How do you grip a surface built mostly from strands, where greasy side chains lie among polar ones? That is the problem posed by this site on a deaminase from Streptomycetaceae. Valines, leucines and a tryptophan share it with threonines and serines, and the neighbouring loops add charge. A binder has to cover the hydrocarbon without stranding polar groups away from water.

The target sequence: MPHTVSTLLVDRTVYTQSNVLGEGDPELHSAVQEFLDGLPPYQREPFAARCAETGLISDVLHRLDEQRGDGGEITLDEARPHFAESWISSIAVRPDDEQEHGKPVAPCRSCAALLAELGVEVVEVGQR

The starting design, a helical minibinder of 81 residues: SIEDLIREVAKALEIVEIILKKGGIKPDKDEIEEIFEETVKQYVEAYKEYYGLDDDEADELKDEVYDEAKDDLEDFWKELN

Modelled complex:
Amino acid sequence: MPHTVSTLLVDRTVYTQSNVLGEGDPELHSAVQEFLDGLPPYQREPFAARCAETGLISDVLHRLDEQRGDGGEITLDEARPHFAESWISSIAVRPDDEQEHGKPVAPCRSCAALLAELGVEVVEVGQR
Amino acid sequence: SIEDLIREVAKALEIVEIILKKGGIKPDKDEIEEIFEETVKQYVEAYKEYYGLDDDEADELKDEVYDEAKDDLEDFWKELN
């Protein structure tokens, strides 16, 4: 059962991704993986690499590497200006539970730390 | 069910609308359709994996969801412009 779908807006581009449901961890950008590995124990979630938020950030960083074309890997410090006006929101996917289906989902502790490091604003559905 | 997925996609598109408004972005119709198609793809892929759909079933589901939300896409474009 799908659990979460997230939507990220950065640099006028919309990215949508679901969390990883099957086996196999996503191949995260090194800056994301290093940040998650460097979190203190109270902020570490064992499933952070599989979250949709983590994957979305990783995809953006990969695209920035491609745009730079210098063969290097961007750091979070270098990427931060690109996230200056960025927003993310996530919802639950619960097809068999109408009460929970479509409810906003807060990022886990690890993803919240990553989003805060980059300055991404978390938007909750229903704030209109 | 297909009705459940259509409601999920409609909710996801509501999120996209809210985020685009916060960003002050007014995409053209081609950009809106691309965003819509990508959103539907992500939801259908999640359903395909969970329910064990084959590629043909997933493609059919994608087409149905896309068609059901098409009028919402036009309204979405008008609200942004």
């Amino acid at each position: 059962m799908p659990h979460t779908v997230s939507t990220l807006l950065v640099d006028r581009t919309v990215y949508t991704q679901s969390n990883v449901l099957g086996e196999g961890d996503p191949e995260l950008h090194s800056a994301v993986q290093e940040f998650l590995d460097g979190l203190p124990p109270y902020q570490r979630e064992p499933f952070a690499a599989r979250c949709a938020e983590t994957g979305l950030i990783s995809d953006v960083l990969h695209r920035l590497d491609e745009q730079r074309g210098d063969g290097g890997e961007i750091t979070l410090d270098e990427a931060r200006p690109h996230f200056a006006e960025s927003w993310i929101s996530s919802i639950a996917v619960r097809p068999d539970d109408e009460q929970e289906h479509g409810k906003p989902v807060a990022p886990c502790r690890s993803c919240a730390a990553l989003l805060a490091e980059l300055g991404v604003e978390v938007v909750e559905v229903g704030q209109r | 069910s297909i009705e459940d997925l259509i409601r999920e996609v409609a909710k996801a598109l509501e999120i996209v609308e809210i985020i685009l408004k916060k960003g002050g972005i007014k995409p053209d119709k081609d950009e809106i359709e691309e965003i819509f198609e990508e959103t539907v793809k992500q939801y259908v892929e999640a359903y395909k994996e969970y329910y064990g759909l084959d590629d043909d079933e997933a493609d059919e589901l994608k087409d149905e969801v896309y068609d059901e939300a098409k009028d919402d896409l036009e309204d979405f474009w008008k609200e942004l412009n």

Nothing here is measured; structures and outcomes alike are computed predictions. Each step makes substitutions in the current lead, the best binder so far.

Q: Suppose the starting design acquires V16G+Y43F+Y47I+E49W. Which way does binding move?

A: Downward, by prediction. In helix 1, V16 originally rests on target T7, while Y43 and Y47 in helix 2 cover target V5, V93 and P95. E49 only grazes a target loop. The variant cannot be placed reliably, so the cause is uncertain, though glycine both removes packing and tends to destabilize a helix.

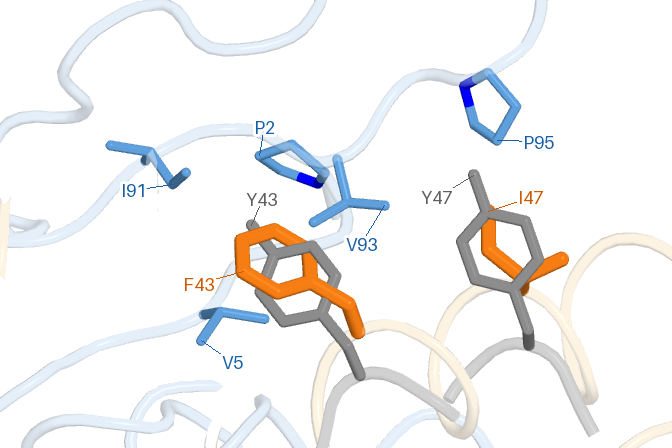
Y43F+Y47I near target V5, V93 and P95, with old side chains gray, new ones orange and target residues blue. Dashes in these pictures mark polar contacts in a single prediction; the description keeps to bonds found in a majority of the models.

Q: Is the effect of D4N+I18W+G23I+Y47L on affinity positive, negative or null?

A: Predicted negative, with no dependable bound structure. D4N removes a like charge near target E98, which ought to help. However, I18 and G23 in helix 1, which skim target V123, L9 and W87, both gain bulk, and target P95 loses its aromatic partner Y47. Either might be costly.

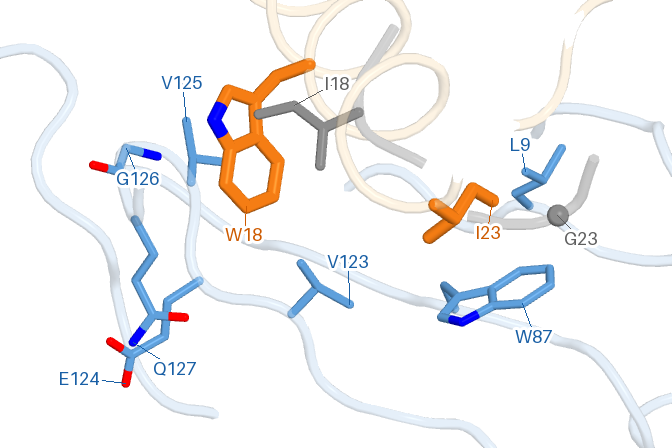
I18W+G23I beside target L9, W87 and V123.

Q: How should E8D+A12V+I35E+Y51H bind relative to the current lead?

A: It is expected to be severely impaired, and no clear binding mode emerges. Shortening E8 may break its hydrogen bond to target H101, while I35E puts a charge where helix 2 meets the hydrophobic target V14. A12 and Y51 have only glancing contacts to lose.

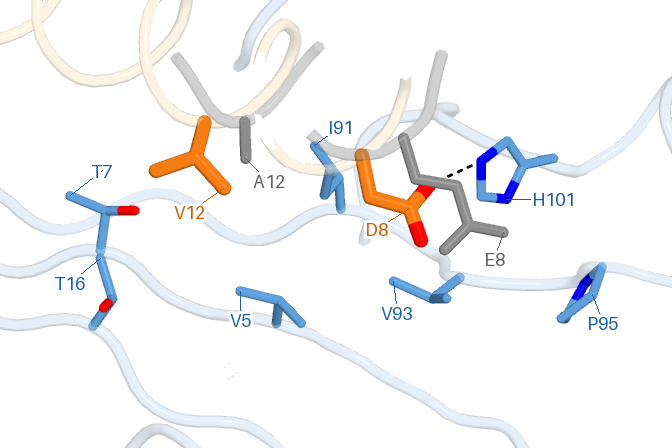
E8D+A12V near target T7, I91 and H101.

Q: If the current lead takes on A12V+I19L, where does binding go?

A: Up, in the prediction, and this becomes the current lead. In helix 1, V12 brushes target T7 as well as I91. L19 keeps target T7 and L9 but trades I88 and S89 for V123. Better hydrophobic fit may outweigh the lost salt bridge between binder R7 and target E98, though neither substitution is tested alone.

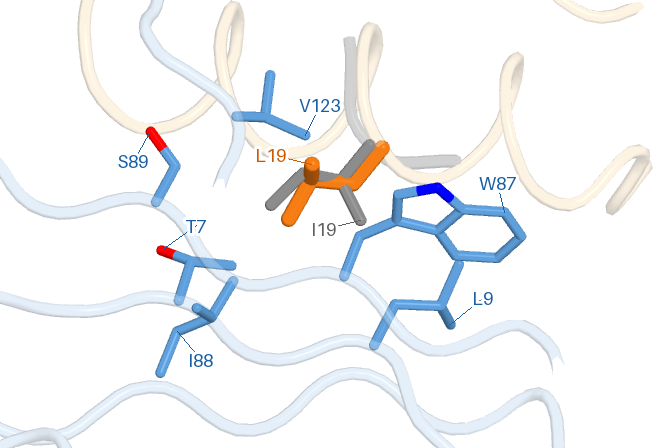
I19L among target T7, L9, S89 and V123.

Q: Does I15F+L20F help affinity, hurt it or do nothing?

A: It hurts predicted affinity. F15 leaves target I91 and spreads over T7, I88, S89, V123 and V125, while F20 adds target L9 to V14. These broader contacts don't explain the decline; perhaps rigid rings fit poorly between helix 1 and the strands.

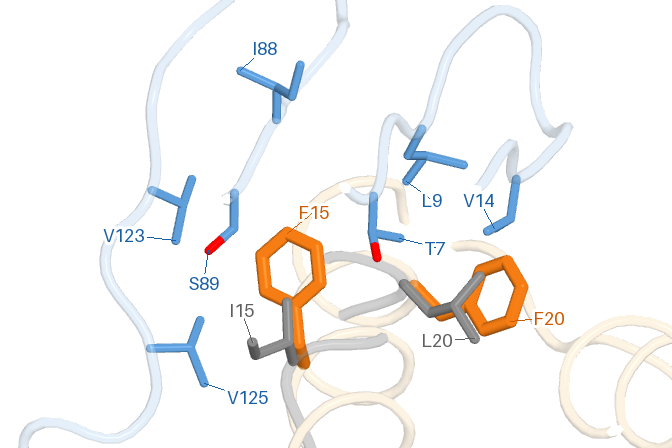
I15F+L20F against target T7, L9, V14 and V125.

Q: What is the expected outcome of V12E+E49Q?

A: Comparable modelled binding, so the lead stays. E12 hydrogen-bonds to target T7. Position 49, previously unengaged, now meets target H3 and bonds to the backbone of target L21. The new bonds may only repay the cost of taking polar groups out of water.

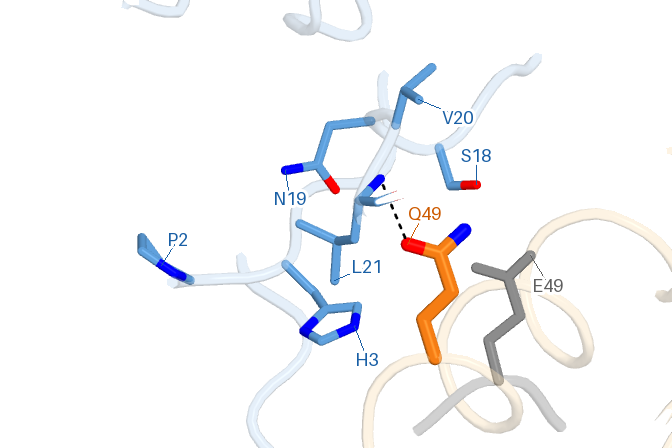
E49Q near target H3 and L21.

Q: Give the current lead A46V+Y51V. Which way does binding shift?

A: Probably nowhere; the prediction is flat and neither is kept. In helix 2, V46 settles against target S18, which alanine hardly reaches, but V51 gives up the tyrosine's hydrogen bond to target D96. Gain and loss may cancel.

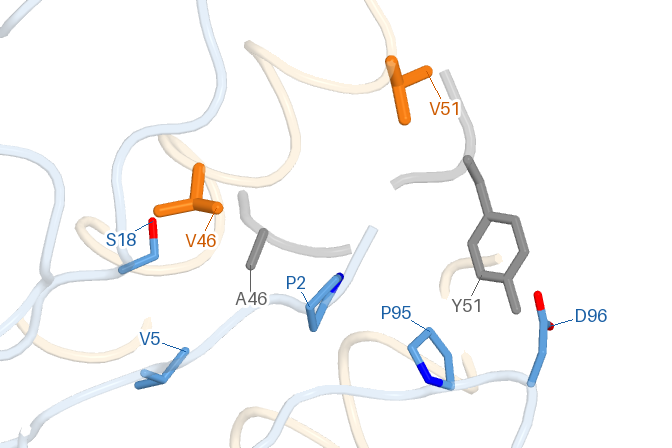
A46V+Y51V with target S18, P95 and D96.

Q: Is G23V+E49L positive, negative or null for affinity?

A: Strongly negative, as computed, and the complex is too uncertain to read. E49 has no stable partner in the lead, whereas G23 lies close to target L9 and W87. Step 2 also puts a beta-branched residue at 23, so that shape may be unwelcome at the end of helix 1.

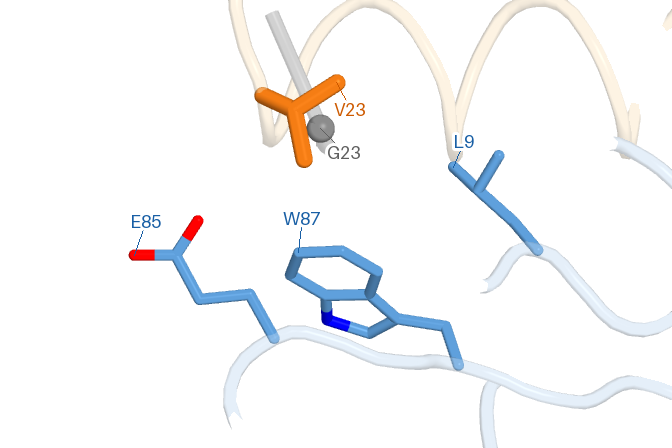
G23V beside target L9 and W87.

Q: How does V12L+I15V+K22I+Y43N compare with the current lead?

A: Predicted binding is similar, and the lead is unchanged. L12 lies against target V5 and I91, V15 swaps target I91 for T7, and I22 covers target W87 and V123 as lysine does. N43 loses the ring's contacts with target V5 and V93, which the changes in helix 1 may offset.

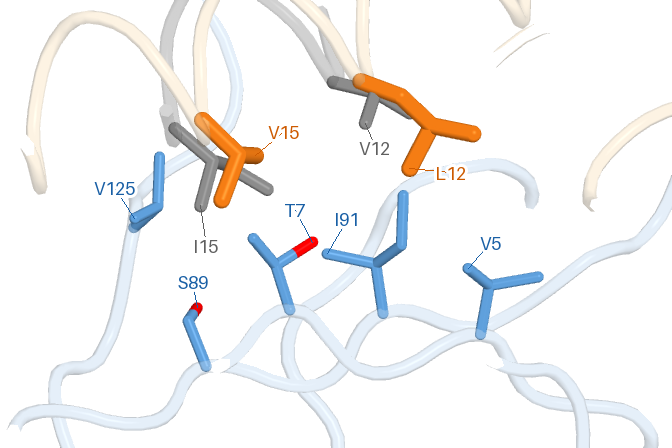
V12L+I15V near target V5, T7, I91 and V125.

Q: With K22Q+A46M added, does binding rise, fall or hold?

A: It is predicted to fall. Q22 keeps target W87 but lets go of V123. M46 reaches target S18, while binder L20 and Y43 lose target V14 and V93, respectively. The pair may shift the binder at the expense of existing packing.

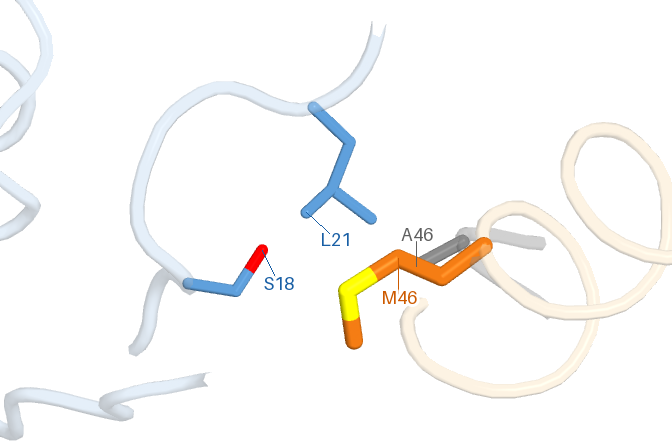
A46M near target S18 and L21, with the old binder laid onto the new pose.

Q: Is G23A+A46I a gain, a loss or neutral for affinity?

A: A predicted gain, and both carry forward. A23 sets a methyl group against target L9 and W87, apparently small enough to fit. I46 spans target H3, S18, L21 and V93, where valine and methionine engage only S18. Binder T39 and Q42 also gain hydrogen bonds to target T16 and S18. Either substitution could be responsible.

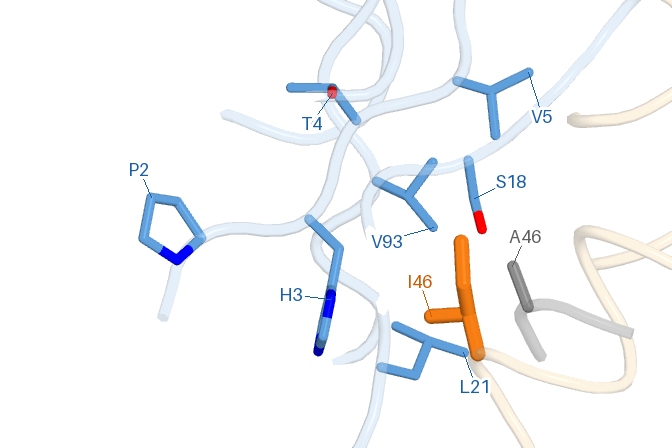
A46I among target H3, S18, L21 and V93.

Q: What should we expect from I18V+I25D?

A: Impaired binding, in the model. V18 still touches target V125. In the binder's loop, D25 forms a salt bridge with target R12 but abandons L9, and binder L20 and A23 lose packing too. The charge pair may not cover the combined hydrophobic losses.

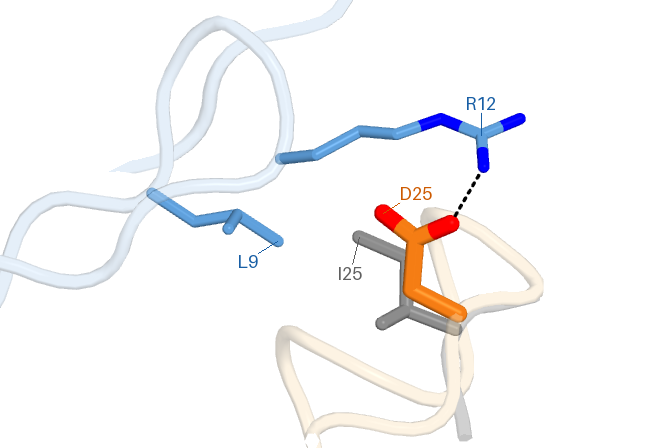
I25D beside target L9 and R12.

Q: Suppose the current lead acquires Q42T+E60K. Where does binding head?

A: The prediction stays level, so neither is adopted. T42 in helix 2 exchanges glutamine's hydrogen bonds to target S18 for extra packing with target V5 and T16, plausibly an even trade. Position 60, in helix 3, makes no lasting contact either way.

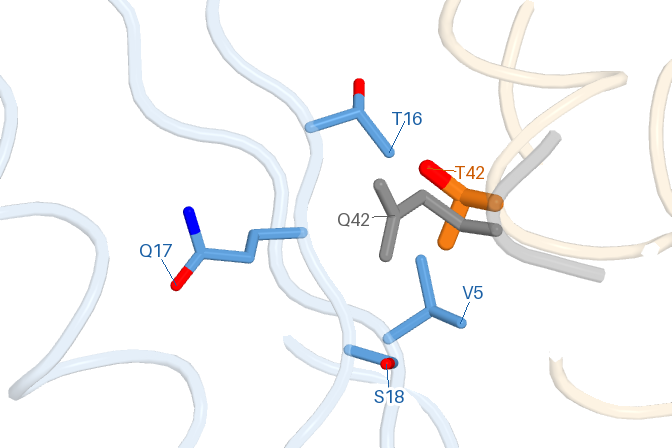
Q42T with target V5, T16, Q17 and S18.

Q: Is the effect of D4S+E8G+K21R+Q42T positive, negative or null?

A: Strongly positive for predicted affinity, and all four enter the current lead. Early in helix 1, G8 drops glutamate's packing against target H101, and S4 gains a backbone hydrogen bond to that histidine. R21 has no steady partner, and T42 rests on target Q17 and S18 without glutamine's hydrogen bonds. Since step 13 includes Q42T and is flat, a plausible reading is that shedding two acidic side chains lets helix 1 settle by the target's acidic loop. No variant isolates this.

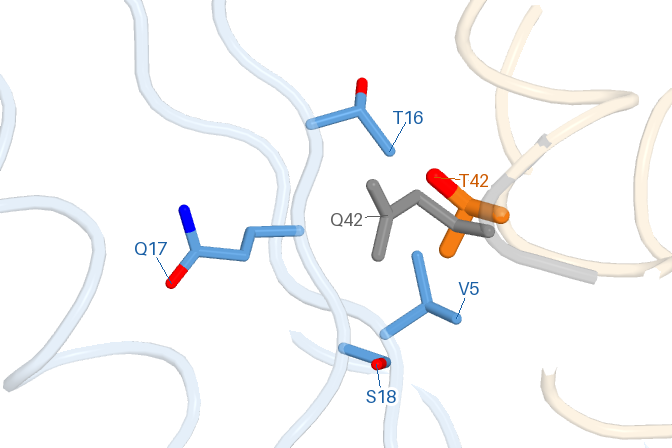
Q42T next to target T16, Q17 and S18.

Q: How should I25D+A69S fare against the current lead?

A: Computed binding is comparable, and the lead stands. D25 again trades target L9 for a salt bridge with R12, while position 69 in helix 3 stays unengaged. Aspartate thus seems tolerable here, and the decline in step 12 may reflect I18V or the different lead.

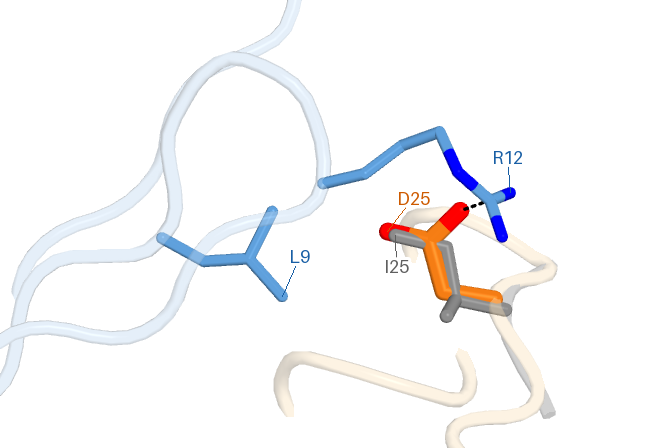
I25D with target L9 and R12.

Q: If the current lead takes on V12L+Y50F, which way does binding move?

A: Sharply downward, by prediction. In helix 2, F50 still covers target P95 and D96 but lacks the hydroxyl that bonds to D96. L12 presses on target V5 and I91, which valine only brushes, and binder S4 loses its bond to target H101. V12L also appears in the neutral step 9, which points toward the hydroxyl, but leucine could be disruptive in this newer setting.

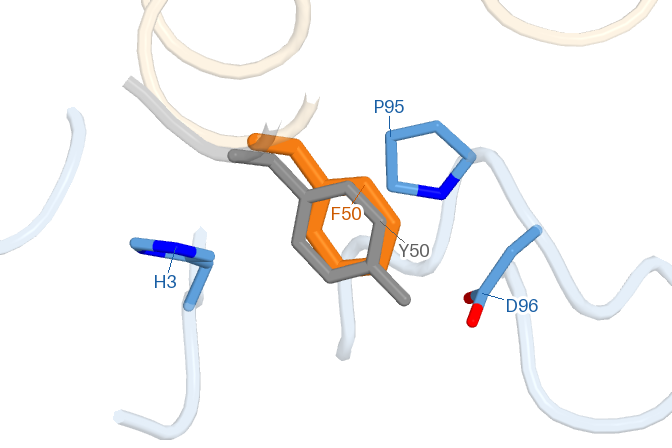
Y50F near target H3, P95 and D96.

The best design overall comes from step 14. It carries D4S+E8G+A12V+I19L+K21R+G23A+Q42T+A46I and is predicted to bind far better than the start.

Its sequence: SIESLIRGVAKVLEIVEILLRKAGIKPDKDEIEEIFEETVKTYVEIYKEYYGLDDDEADELKDEVYDEAKDDLEDFWKELN

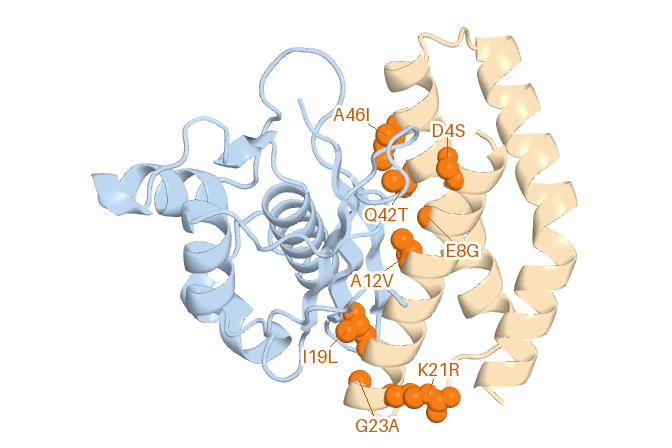
The final complex, with the target pale blue, the binder pale orange and side chains that differ from the start as orange spheres.

So what does this target want? Along helix 1, the predictions favor aliphatic side chains of moderate size: I15 over target T7, S89, I91 and V125, L19 over target T7, L9, W87 and V123, and a small A23 beside target L9 and W87. Near target H101, they favor small, uncharged residues at binder positions 4 and 8.

On helix 2, the favored design uses I46 to bridge target H3, S18, L21 and V93. Its tyrosines at 43, 47, 50 and 51 cover target V5, V93 and P95, with the last two hydrogen-bonding to target D96.

The predictions argue against phenylalanines at 15 and 20 together, beta-branched residues at 23 and, more tentatively, a charge at 35 or loss of the ring at 47 or the hydroxyl at 50. Because the substitutions come in groups, each of these preferences remains an inference.